Client: The target is a bacterial GIY-YIG domain-containing protein: MTCFVYVLGSAGKARYLTYVGWTLDVERRLAQHNNGSGARSTRGRNWILLHVEQYATRQEAMSREWHLKRDRAFRKSLVRRATAAANISAPHSGTDC

The starting minibinder is: SKEELEKILSRYERLAEVLSKSENTIAKIKKRSFLQFLRNLKKKLAEGRDLSEIRAQLEVYLRVVAQQARENPELRRKVEEFLNQ

Consultant: Every structure and outcome here is a computed prediction, with no laboratory measurement behind it.

Client: The first trial is I29M. Binder I29 rests against target F4 and V26. Does the mutation weaken or strengthen the predicted grip?

Consultant: It weakens it, and no reliable binding arrangement emerges. Branched isoleucine probably fits this hydrophobic spot better than longer, more flexible methionine. The starting design remains the current lead.

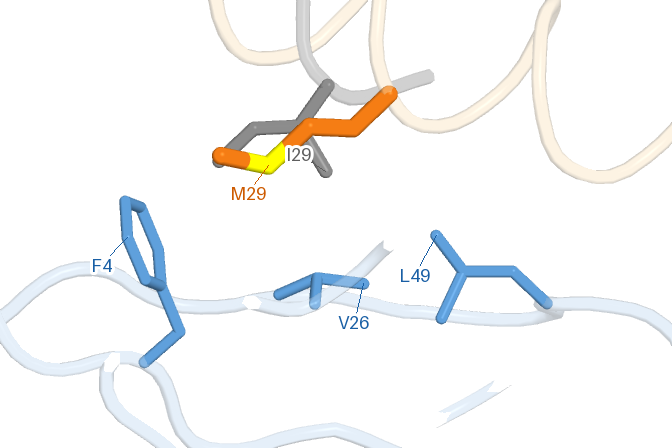
I29M beside target F4, V26 and L49, with the old side chain gray, the new one orange and target residues blue. Throughout, dashed lines are the polar contacts of just the one model drawn; the text counts only contacts that most of the models share.

Client: Binder V60 touches target Y16. Is V60E a predicted downgrade?

Consultant: No, an upgrade, and it becomes the current lead. E60 hydrogen-bonds to Y16 and lies against target I48. Glutamate's reach and carboxylate seem to satisfy a tyrosine hydroxyl that valine cannot.

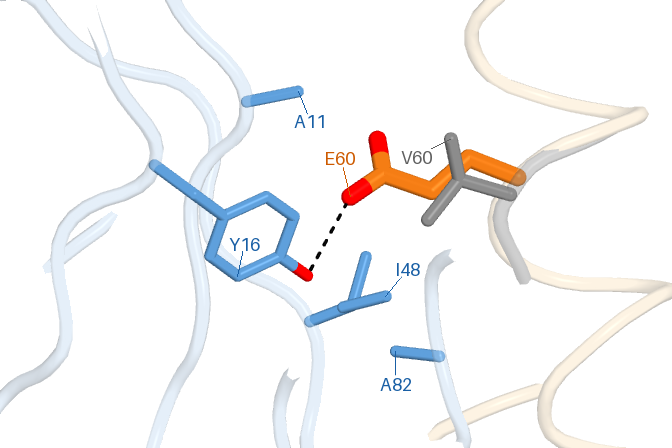
V60E near target A11, Y16, I48 and A82.

Client: Binder I26 contacts target F4, V52, E53 and Q54. Does I26Y improve predicted affinity?

Consultant: No, it drops sharply, and the binder's placement becomes uncertain. The ring may be too bulky against these strands. I26 stays.

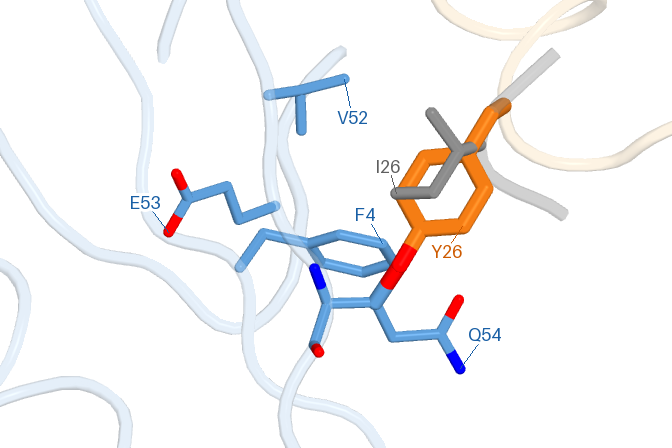
I26Y with target F4, V52, E53 and Q54.

Client: Binder R70 only grazes target A86. Does the R70P variant hold on more tightly?

Consultant: Seemingly not; its predicted grip stays similar. P70 has no lasting target contact, while binder Q68 gains a hydrogen bond to the backbone of target L50. Arginine apparently contributes little here, and the current lead stands.

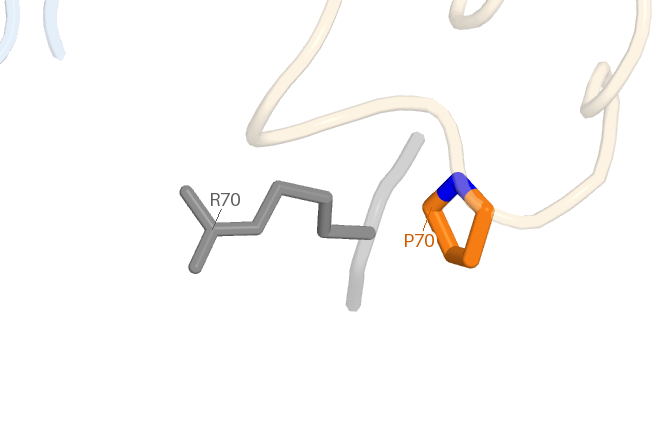
R70P, with the old binder overlaid on the new pose and no target residue near enough to draw.

Client: If we introduce I26D, replacing the isoleucine against target F4, V52, E53 and Q54, should we expect improvement?

Consultant: No, expect a steep decline, with no dependable docking. Aspartate puts a charge beside hydrophobic residues and acidic E53. Together with the tyrosine result, this suggests a need for a medium-sized nonpolar side chain. We keep I26.

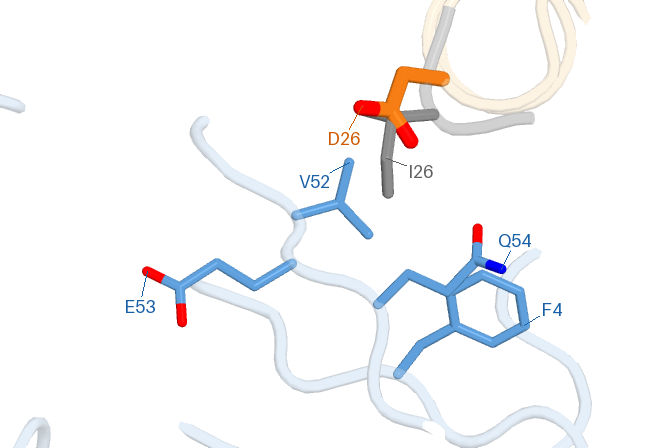
I26D with target F4, V52, E53 and Q54.

Client: Next come K30L, S33D and E71N together. Binder K30 touches target V52, S33 touches target L49, and E71 has no regular partner. Do they weaken or strengthen the modelled grip?

Consultant: They weaken it greatly, leaving no trustworthy pose, and none is kept. Burying aspartate against L49 is a plausible cause, but the three effects cannot be separated.

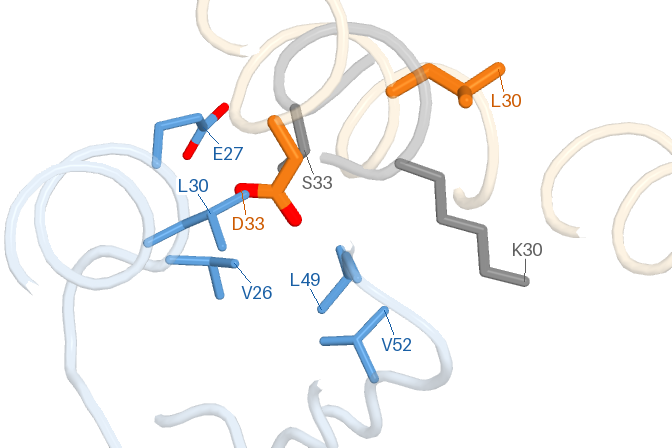
S33D and K30L, overlaid on the earlier design's pose, near target V26, E27, L30, L49 and V52.

Client: Binder N40 just brushes target N46. Should N40M be considered a downgrade?

Consultant: No, a predicted upgrade, and it joins the current lead. M40 lies against target N34 and N46. Binder F37 also gains contact with target W47, and binder Y61 hydrogen-bonds to the backbone of target L49. Methionine's length probably fills space that asparagine leaves open.

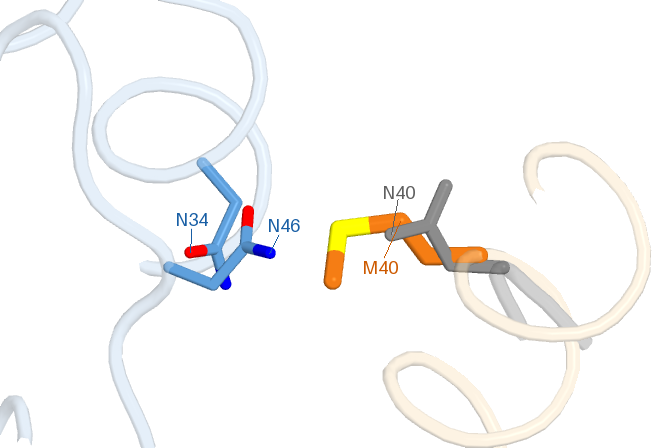
N40M beside target N34 and N46.

Client: Binder F37 sits against target W47 and I48. Does F37W improve affinity?

Consultant: No, predicted affinity falls a long way. W37 retains only I48, suggesting that the larger ring cannot settle into the same space. F37 stays.

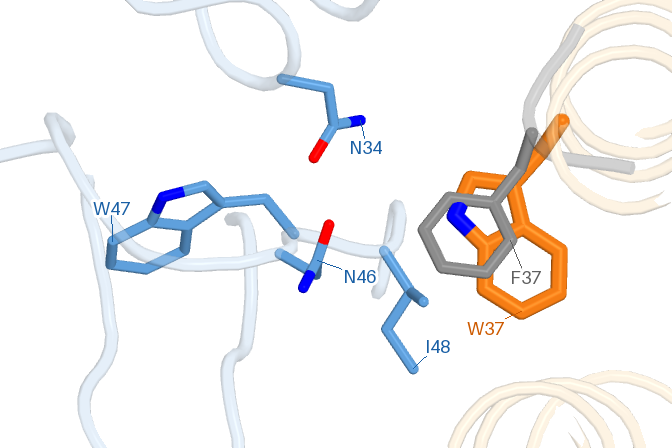
F37W among target N34, N46, W47 and I48.

Client: Now S1G, K30Q and S33A. Binder S1 makes no stable target contact, while K30 meets target V52 and S33 meets target L49. Does this variant hold more tightly?

Consultant: Seemingly yes, by prediction, and all three carry forward. G1 remains unengaged, Q30 skims L49 and V52, and A33 keeps L49. Binder V64 gains target L50, though binder I26 loses target Q54 and binder F37 loses target W47. Alanine favors helices and may suit the leucine better than serine, but no mutation can be credited alone.

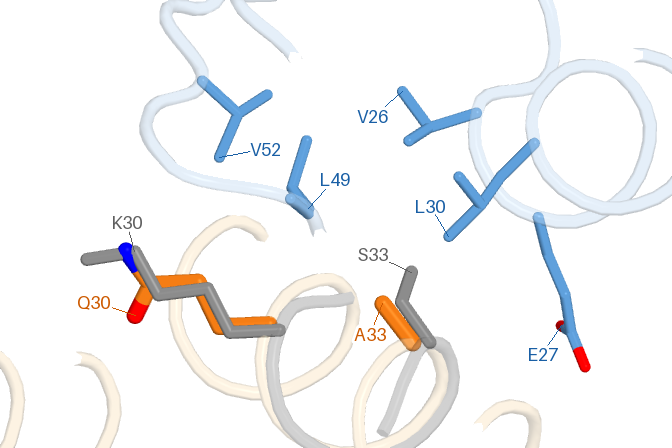
S33A and K30Q near target V26, E27, L30, L49 and V52.

Client: Binder Q67 leans on target R81. Should we expect improvement from Q67S?

Consultant: Yes, improvement is expected, and S67 enters the current lead. It still touches R81, while binder V64 loses target L50. The contacts do not explain the gain.

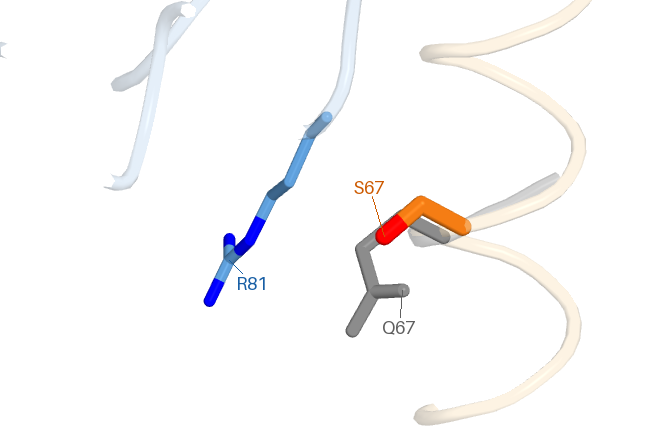
Q67S next to target R81.

Client: Binder T25 contacts target F4. Does T25P weaken or strengthen the grip?

Consultant: Neither, the predicted grip is essentially unchanged. P25 gives up F4 and only brushes target Q54. Proline is often tolerated near the start of a helix, and this contact seems dispensable. The current lead keeps T25.

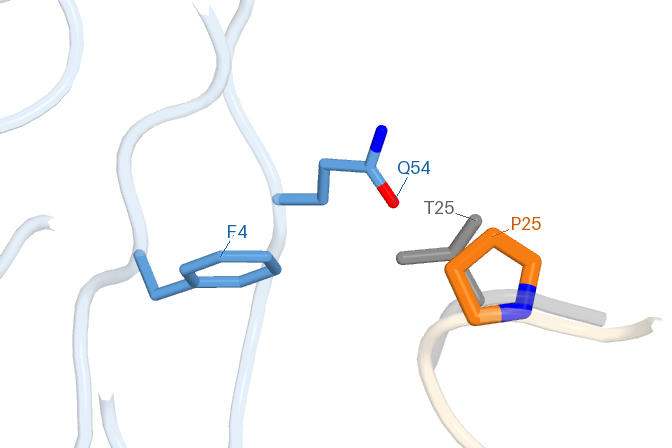
T25P near target F4 and Q54.

Client: Consider Q36M, R63M and R70T. Binder Q36 hydrogen-bonds to the backbone of target E27 and A31 and touches A31. Binder R63 hydrogen-bonds to the backbone of target A82 and touches A82 and I88. R70 has no persistent contact. Is this a downgrade?

Consultant: Yes, a predicted downgrade, so none is adopted. M36 touches E27 and A31, M63 touches A82, and T70 stays free. Binder V64 regains target L50, but binder I29, M40 and K44 lose their links to target V52, N34 and N46, respectively. Methionine cannot replace those backbone hydrogen bonds, which may explain the combined loss.

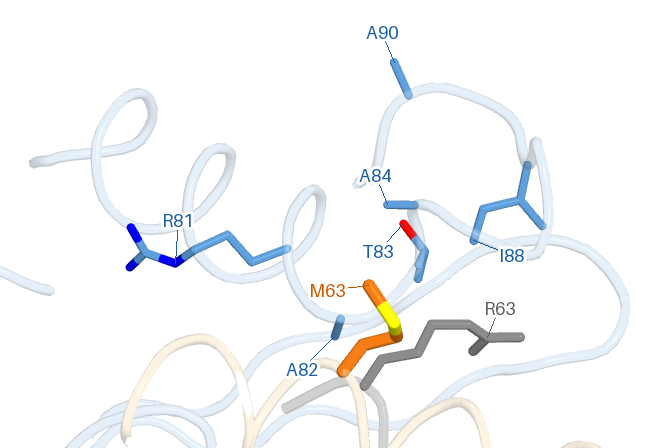
R63M near target R81, A82, T83, A84 and I88.

Client: What about R63Y alone, replacing the arginine that bonds to target A82 and touches I88? Does affinity improve?

Consultant: No, predicted affinity drops. Y63 touches A82 but loses the hydrogen bond and I88. As with methionine, the likely problem is losing a long, flexible donor that reaches the backbone carbonyl. R63 stays.

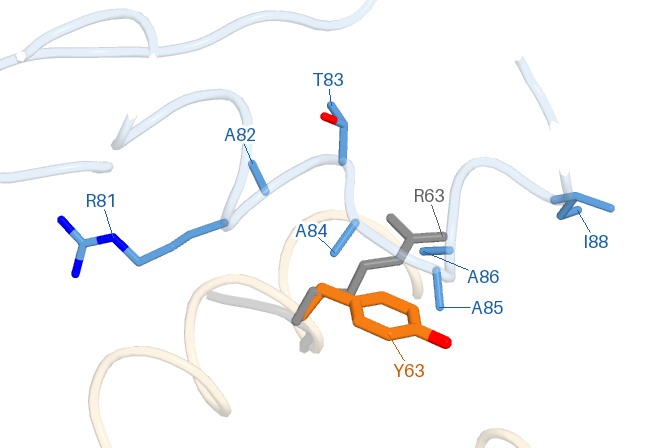
R63Y near target R81, A82, T83, A84 and I88.

Client: Next are Q30H, M40N and S67P. Binder Q30 lightly touches target L49 and V52, M40 rests on target N34 and N46, and S67 meets target R81. Is the hold tighter?

Consultant: Seemingly not; the modelled grip loosens, and the current lead stands. H30 contacts target L49, H51 and V52, and binder V64 gains target L50. However, N40 disengages, P67 hardly reaches R81, binder Y61 loses its bond to L49, and binder R63 leaves target A82. Undoing N40M probably hurts, and proline may distort the helix, but neither is isolated here.

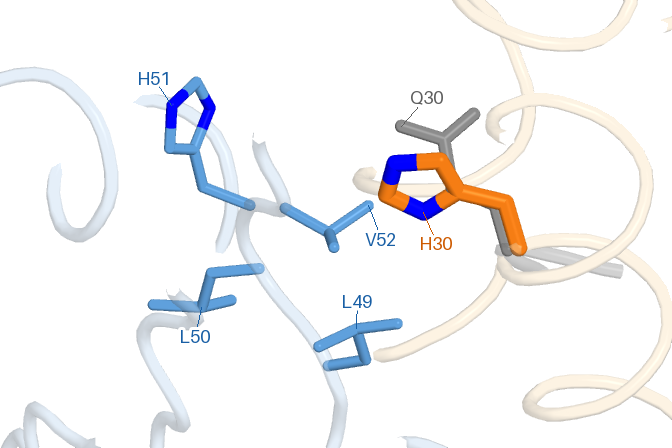
Q30H beside target L49, L50, H51 and V52.

Client: Binder Y61 lies against target I48 and hydrogen-bonds to the backbone of target L49. Should we expect Y61F to improve the binder?

Consultant: No, expect a decline. F61 only grazes I48, and the pose shifts. Binder Q36, F37 and E60 gain links to target L30, W47 and the A11 backbone, respectively, while binder R63 loses target A82. The tyrosine hydroxyl probably fixes the binder's position, so Y61 stays.

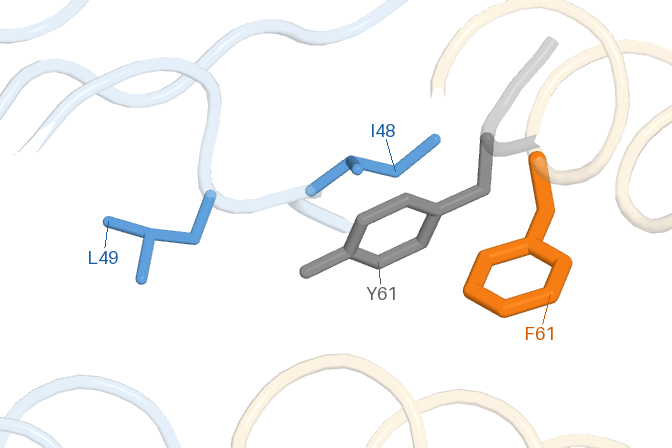
Y61F beside target I48 and L49.

Client: Now S22A with Q57N. Binder S22 has no steady partner, and Q57 touches target N46. Do they weaken or strengthen the predicted grip?

Consultant: They strengthen it, and both join the current lead. A22 stays off the target, N57 only skims N46, and binder F37 gains target N46 and W47. The shorter N57 may make room for that ring, though A22 could also contribute.

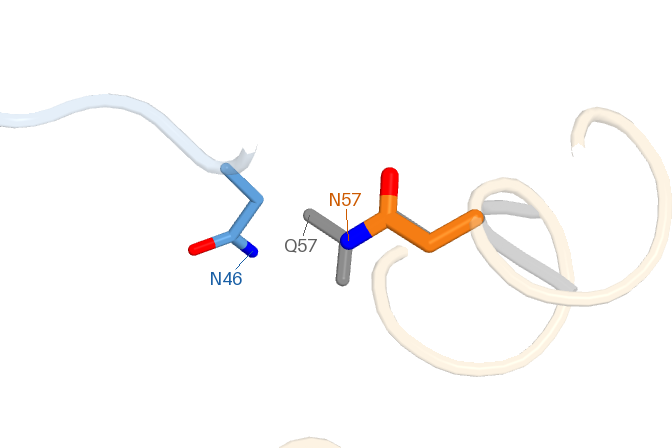
Q57N next to target N46.

Client: Binder F37 now contacts target N46, W47 and I48. Is F37L a downgrade?

Consultant: Yes, a large predicted one, so F37 stays. L37 touches target L30 and I48 in a shifted pose. Binder Y12 and L83 gain target P91, and binder Q36 gains L30, but binder M40 loses N46, and binder Y61 and R63 lose their backbone hydrogen bonds. With tryptophan also faring badly, the site seems to require phenylalanine's size and flat shape.

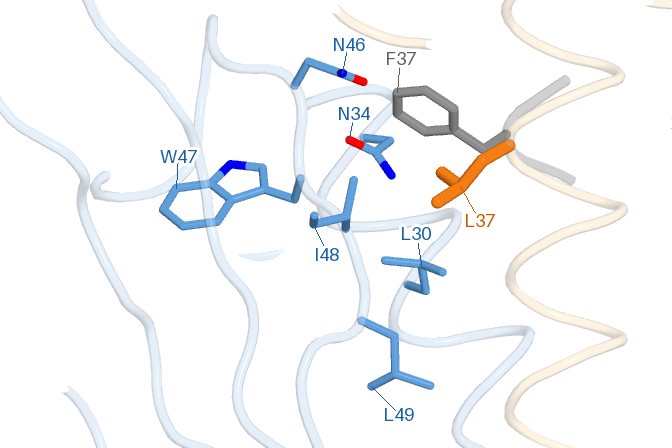
F37L among target L30, N34, N46, W47, I48 and L49.

Client: Which design is best overall?

Consultant: The one carrying S1G, S22A, K30Q, S33A, N40M, Q57N, V60E and Q67S. It has a confidently modelled interface and is predicted to bind far better than the start: GKEELEKILSRYERLAEVLSKAENTIAKIQKRAFLQFLRMLKKKLAEGRDLSEIRANLEEYLRVVASQARENPELRRKVEEFLNQ

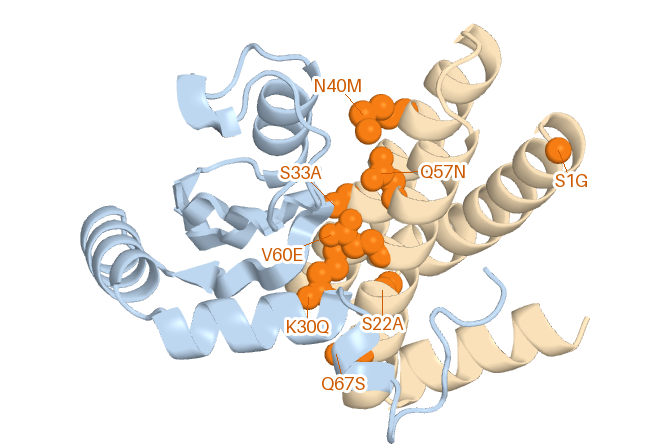
The whole final complex, with the target pale blue, the binder pale orange and side chains that differ from the start as orange spheres.

Client: What does this target want from a binder?

Consultant: The predictions favor closely fitted nonpolar side chains along the binder's second helix: I26 and I29 against target F4, V26 and V52, F37 against target N46, W47 and I48, and M40 reaching target N34 and N46. Small A33 against target L49 also appears suitable, though it is tested only in combination.

On the third helix, they favor hydrogen bonds from binder E60 to target Y16, Y61 to the target L49 backbone, and R63 to the target A82 backbone, with a small serine at binder position 67 beside target R81. The final model also has binder Q36 bonding to the target backbone at E27 and A31, and salt bridges from binder R32 to target E27 and binder E71 to target R81, none tested alone.

Binder positions 25 and 70 look tolerant. The predictions argue against bulk or negative charge at 26, methionine at 29, a larger or smaller side chain at 37, and removing the hydrogen-bond donors at 61 and 63.